Substitutions in a nanobody against an arthropod methionine sulfoxide reductase

The nanobody covers a patch of peptide-methionine (R)-S-oxide reductase made of loops and a short helical stretch, where acidic side chains lie among aromatic rings and a proline. Nothing here was made or assayed, so all structures and binding outcomes are predictions.

Target: MATSFVVDRENLKQRLTNLQYNVTQNGYTEEPFTGEYNNCNDGGIYSCIVCEQQLFTSETKYESGCGWPAFFDSLDMNKLCFKPDYKKAPRIRTEITCAKCDAHLGHLFENGPKPTGKRYCINSASLKFERFPQQHS

Starting nanobody: QVQLQESGGGLVQAGGSLRLSCAASGNPRDLFYMGWYRQAPGKEREFVAAILLSLKTYYADSVKGRFTISRDNAKNTVYLQMNSLKPEDTAVYYCASIPGKYWGQGTQVTVSS

A model of the two together, with the target as the first chain:
């Protein structure tokens, strides 16, 4: 039988912090300017903390001033799902989830910089960062 | 600090071609994104093309199919091949790294009828 990715929530509670669990599984948003990667400018890849799917690259990360990690593009839009989010009605936002495991990542806004005009506003708590393999000499 | 030096501008007839180069130096993390922007007289600076360290490319609609951006990561140099040039492409062309943060001095491209 073909299989899909299955999330074991008891395992997640054991390996994730409370914040990481609540952001990814319950749709919480971390407090602004507190996230581990908010001010990260190192080169590397940002993956989903739940399923390790690669989602963003430092190449598209930029300083938005919004208080959360911001990217103007993803590695592959097929690795993300976009859903309307009515939790802040009457303001409707676009939620971003991981396409593989449905973890909540953050929100998409249309006020980003060129070349895309998009701002992927992502919780640090939903990401795992792996630096490019190189080269300290 | 990032240093960016454009070259390759000049005068060309409509339908012609030019190739711009941008030699870059600085902290490698500031050079992951490299792009070209242009500013025509009386207009705001506009995005033209960008390329990532991974070689993924982006183009403004007005130049798709005519311009090609490329980079040589060993030389930290970015190129803009401009074909089928139109008078509307006349502008000062600027190399940039990190969207809107670091800029070169610009190189003039003039396309005559």
């Amino acid at each position: 039988m073909a299989t899909s990715f299955v999330v074991d929530r008891e395992n997640l509670k054991q390996r994730l912090t409370n914040l990481q669990y609540n952001v990814t599984q319950n749709g919480y948003t971390e407090e602004p300017f507190t996230g581990e990667y908010n001010n990260c400018n190192d080169g590397g890849i940002y993956s989903c903390i739940v399923c390790e799917q690669q989602l963003f690259t430092s190449e598209t990360k930029y300083e938005s001033g919004c208080g959360w990690p911001a990217f103007f593009d993803s590695l592959d839009m097929n690795k993300l799902c976009f859903k309307p989010d009515y939790k802040k009605a009457p303001r409707i936002r676009t939620e971003i989830t991981c396409a593989k495991c449905d973890a909540h990542l953050g929100h998409l806004f249309e006020n980003g910089p060129k070349p895309t005009g998009k701002r992927y506003c992502i919780n640090s708590a939903s990401l795992k960062f792996e630096r490019f393999p190189q080269q300290h000499s | 600090q990032v240093q960016l030096q454009e070259s390759g501008g000049g005068l060309v007839q409509a339908g012609g071609s030019l190739r711009l180069s941008c030699a870059a130096s600085g902290n490698p993390r500031d050079l992951f994104y490299m792009g070209w922007y242009r500013q025509a007289p009386g207009k705001e600076r506009e995005f033209v093309a960008a390329i990532l360290l991974s070689l993924k490319t982006y183009y403004a609609d007005s130049v798709k199919g005519r311009f090609t951006i490329s980079r040589d990561n060993a030389k930290n140099t970015v190129y803009l091949q401009m074909n089928s040039l139109k008078p509307e492409d006349t502008a000062v062309y600027y190399c940039a790294s990190i969207p809107g943060k670091y800029w070169g001095q610009g190189t003039q491209v003039t396309v005559s009828s």

Residues are numbered sequentially along each chain, without an antibody numbering scheme. Every substitution is in the nanobody, and each trial is compared with the reference, the best design so far.

1. Problem: S54 in CDR2 hydrogen-bonds to target E59 through both backbone and side chain. What does S54P do? Solution: Predicted affinity falls steeply, and no reliable pose emerges. Proline has neither a hydroxyl nor a backbone NH, so it probably forfeits both bonds.

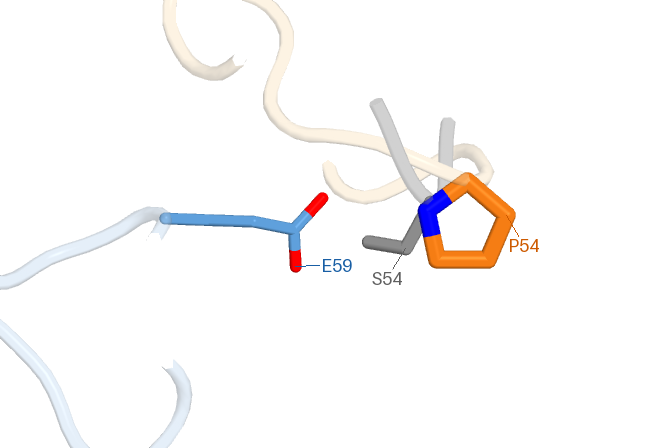
S54P overlaid on the reference pose near target E59, with the old side chain gray, the new one orange and target residues blue. These views use one predicted model apiece and draw its polar contacts as dashes; the text goes by what most predictions agree on, which may be fewer bonds.

2. Problem: Y33 in CDR1 rests against target F72 and P115. Y58 in CDR2 touches target F72, D73, P115 and T116, and hydrogen-bonds to D73. How does Y33F+Y58P fare? Solution: It ranks far worse, with no dependable placement. Losing the ring and hydroxyl of Y58 could explain this, but the two substitutions cannot be separated.

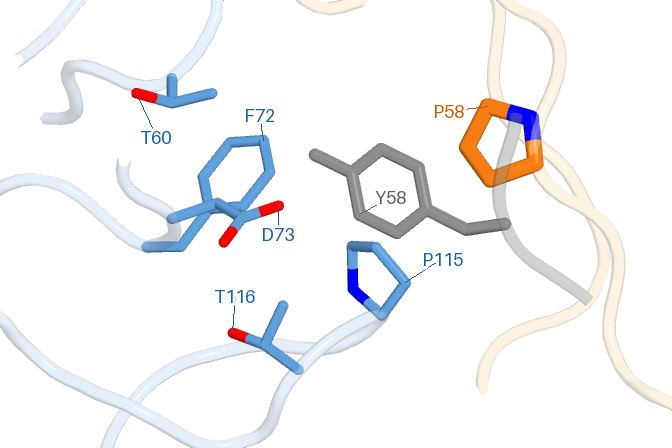
Y58P with target F72, D73, P115 and T116.

3. Problem: What happens when Y33R alone replaces the ring lying on target F72 and P115? Solution: The variant underperforms badly in silico, and its position is uncertain. A flexible, charged chain is probably a poor match for these nonpolar rings.

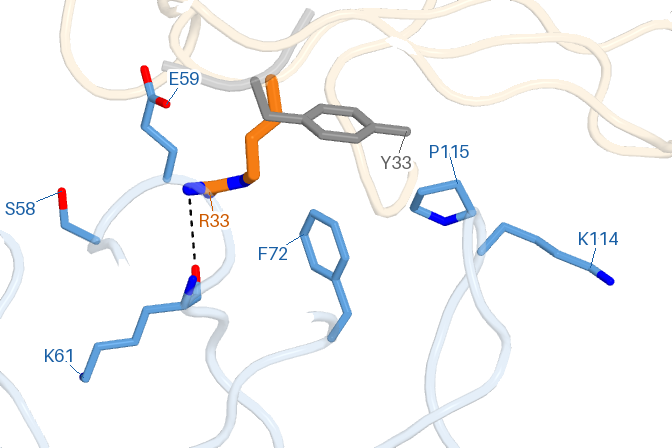
Y33R with target F72, K114 and P115.

4. Problem: L52 in CDR2 lies against target E59. What follows from L52Y? Solution: Predicted affinity is much lower, and the model settles on no convincing complex. A rigid aromatic ring may not fit the space that leucine occupies.

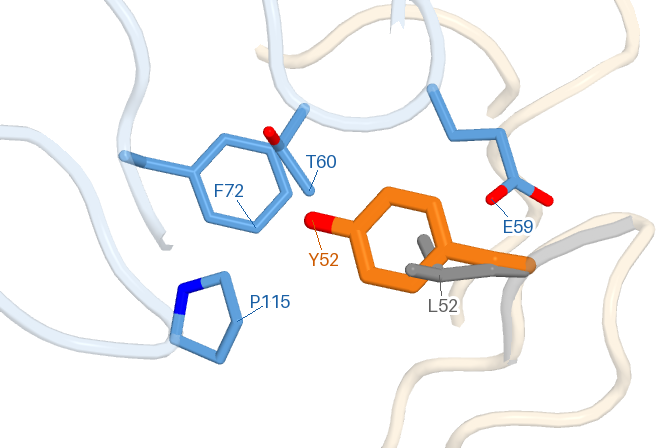
L52Y overlaid on the reference pose, with target E59, T60 and F72.

5. Problem: L53 in CDR2 touches target E59 and bonds to it through the backbone, while Y58 spans target F72, D73, P115 and T116. Where does L53Y+Y58R rank? Solution: Far worse than the reference, without a trustworthy pose. Arginine could in principle pair with target D73, but it may not replace tyrosine's broad packing. The share due to L53Y is unresolved.

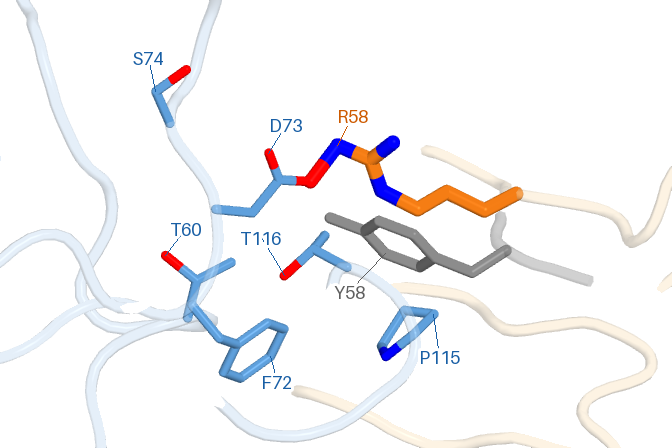
Y58R with target F72, D73, P115 and T116.

6. Problem: L52 contacts target E59, and K56, also in CDR2, forms a salt bridge with target D73. What is the effect of L52R+K56I? Solution: Predicted affinity drops sharply, and the docking is unreliable. Isoleucine cannot keep the salt bridge, and arginine may be too long for position 52. Either could be responsible.

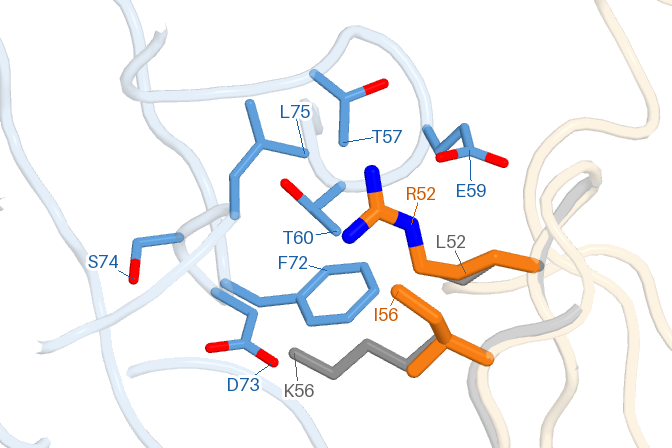
L52R+K56I overlaid on the reference pose, with target E59, F72 and D73.

7. Problem: S54 hydrogen-bonds to target E59, and Y58 to target D73 while lying on F72 and P115. How does S54Y+Y58W compare? Solution: It underperforms greatly in silico and yields no credible pose. Both side chains grow, and neither retains a hydroxyl in the original place, so crowding and lost bonds are plausible causes.

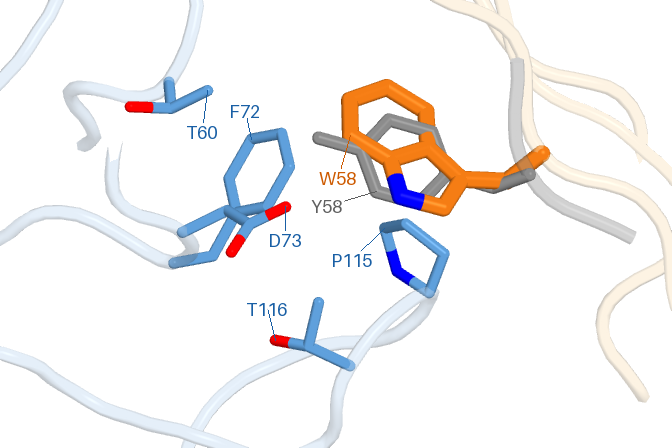
Y58W with target F72, D73, P115 and T116.

8. Problem: L52 meets target E59, and P99 in CDR3 meets target F72. What comes of L52F+P99E? Solution: The pair ranks much worse, with the binding arrangement unresolved. Phenylalanine may crowd position 52, as suspected for tyrosine, while glutamate brings negative charge to an already acidic patch.

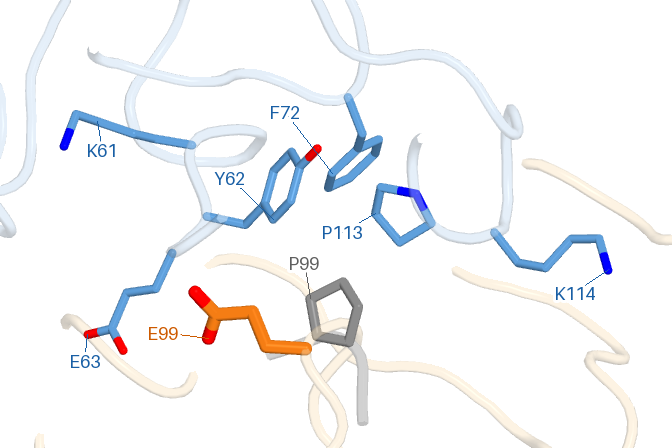
P99E overlaid on the reference pose, with target Y62, E63 and F72.

9. Problem: R29 in CDR1 touches and hydrogen-bonds to target N41 and forms a salt bridge with D42. P99 sits against target F72. What does R29L+P99F do? Solution: Predicted affinity is far lower, and no firm pose results. Leucine cannot make arginine's polar contacts, and phenylalanine may be too bulky at position 99.

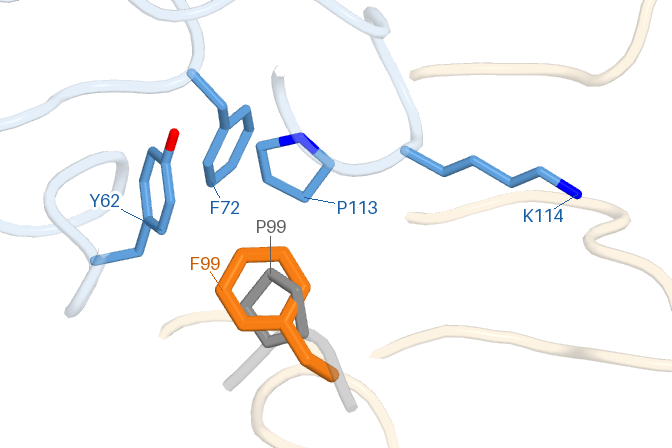
P99F with target Y62, F72 and K114.

10. Problem: R29 engages target N41 and D42, and L53 engages target E59. How does R29L+L53Y fare? Solution: It ranks worse, though a pose survives. L29 only packs against target D42, and Y53 keeps the backbone bond to target E59 without the packing. Nanobody F32 trades target S58 for F132. The lost polar contacts may explain the decline. This milder result hints that Y58R and P99F did much of the damage in trials 5 and 9.

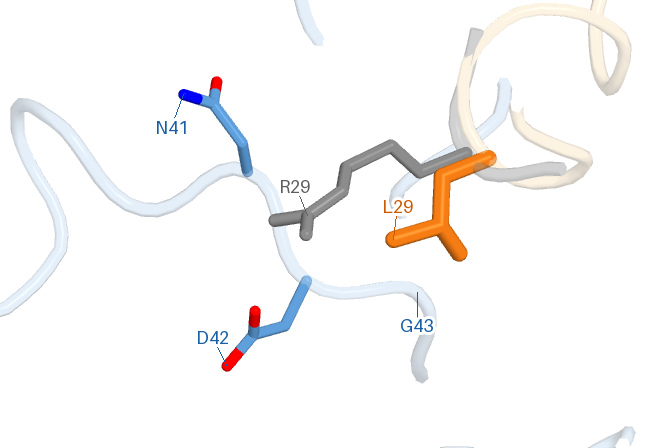
R29L with target N41, D42 and G43.

11. Problem: Y33 packs against target F72 and P115. What happens with Y33W? Solution: Predicted affinity falls a long way, leaving the pose in doubt. Aromatic character alone appears insufficient, and the site may need tyrosine's particular size and shape.

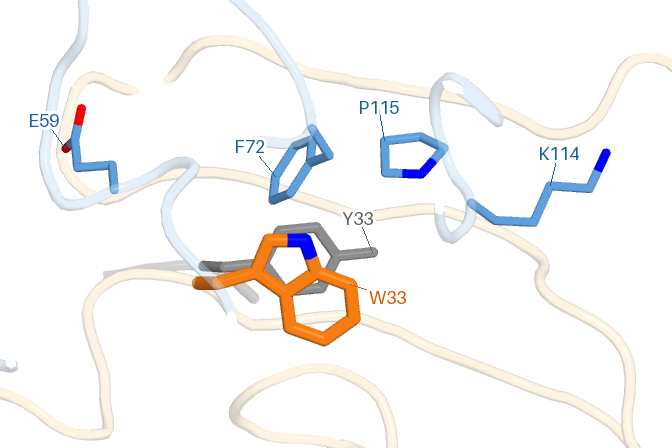
Y33W with target F72, K114 and P115.

12. Problem: R29 bonds to target N41 and D42, and S54 bonds twice to target E59. Where does R29K+S54F stand? Solution: It underperforms heavily in silico. K29 keeps the salt bridge to target D42 but loses N41. F54 retains the backbone bond and touches target E59 and F132, but loses the side-chain bond. Nanobody F32 also leaves target S58, and Y33 leaves target P115. The new packing seemingly cannot offset these losses.

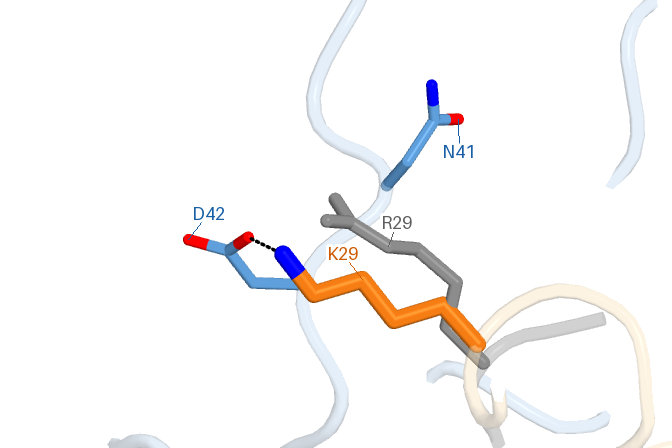
R29K with target N41 and D42.

13. Problem: P99 contacts target F72. What does P99K do by itself? Solution: Predicted affinity is much lower, with no well-defined complex. Glutamate, phenylalanine and lysine here have all appeared in poorly ranked variants, which suggests limited room rather than a preference for one charge.

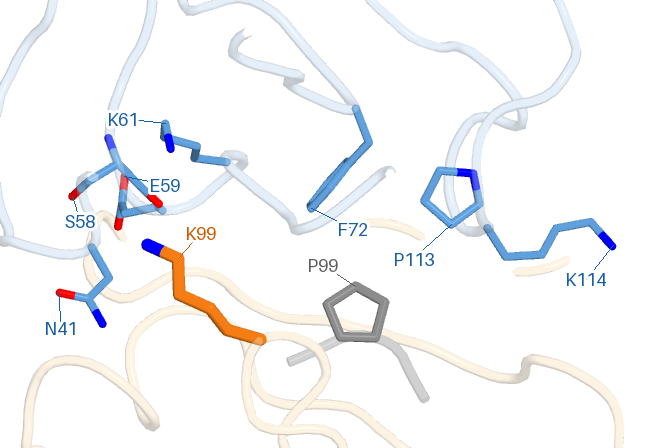
P99K overlaid on the reference pose, with target K61, F72 and K114.

14. Problem: Neither P28 in CDR1 nor I98 in CDR3 makes steady contact with the target. What follows from P28R+I98R? Solution: Predicted affinity rises, and this variant becomes the reference. R98 hydrogen-bonds to target N41 and forms a salt bridge with target E63, while R28 only grazes target F132. L53 stops packing against target E59. The contacts point to R98, whose charge suits this acidic surface, although neither substitution is tried alone.

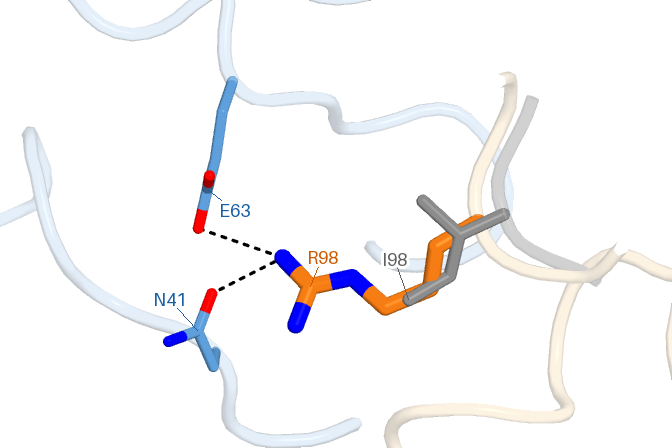
I98R with target N41 and E63.

15. Problem: With both new arginines in place, P99 still rests on target F72. How does P99T compare? Solution: It outperforms the reference in silico and takes its place. T99 touches the same target F72, so the contacts do not explain the gain. Threonine is compact and may let the loop settle more comfortably beside R98.

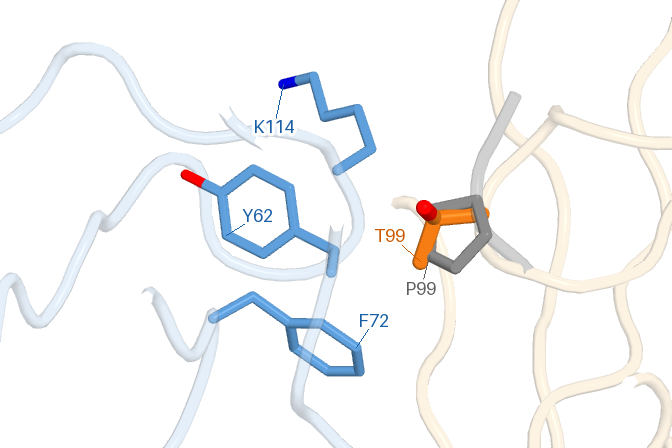
P99T with target Y62, F72 and K114.

16. Problem: In the reference carrying P28R+I98R+P99T, S54 still bonds twice to target E59. What does S54P do in this setting? Solution: It ranks far worse, and the pose is unreliable. The added contacts elsewhere apparently cannot make up for the two bonds that proline would remove.

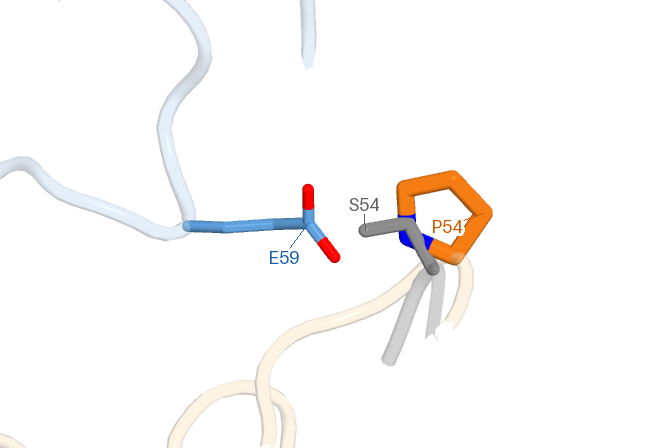
S54P overlaid on the reference pose beside target E59.

The best design is that of trial 15, carrying P28R+I98R+P99T. It ranks far better than the start, and its interface is predicted with confidence.

Final nanobody: QVQLQESGGGLVQAGGSLRLSCAASGNRRDLFYMGWYRQAPGKEREFVAAILLSLKTYYADSVKGRFTISRDNAKNTVYLQMNSLKPEDTAVYYCASRTGKYWGQGTQVTVSS

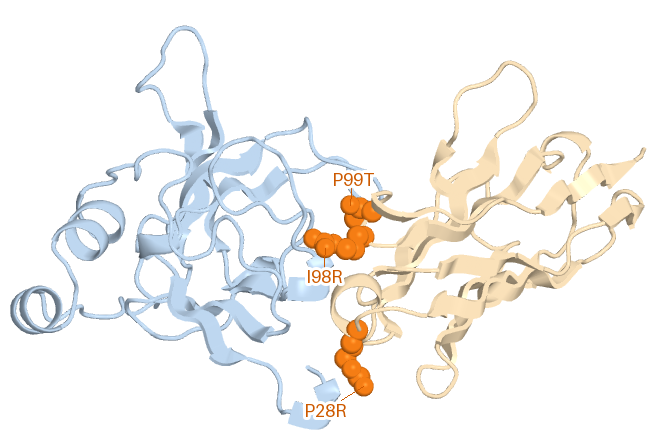
The final complex, with the target pale blue, the nanobody pale orange and the substituted side chains as orange spheres.

The predictions favor a binder that answers the target's acidic residues with hydrogen bonds and positive charge. Target E59 is held by the backbone of nanobody L53 and by the backbone and hydroxyl of S54, with L52 and F32 packed alongside. Target D73 pairs with nanobody K56 and Y58, and target E63 with nanobody R98 and K101. R98 also bonds to target N41. Nanobody R29 ends up only packing against that asparagine, so its original salt bridge appears dispensable in the final design.

Over target F72 and P115, the predictions favor tyrosines at nanobody positions 33 and 58, with framework F47 covering target K114 and P115. Position 99 does best with a compact threonine against target F72. The predictions disfavor proline at 54, tyrosine at 52, arginine or tryptophan at 33, and lysine at 99. Other bulky replacements at 52, 54 and 99, and any replacement of Y58, also look unpromising, though that evidence comes only from paired substitutions.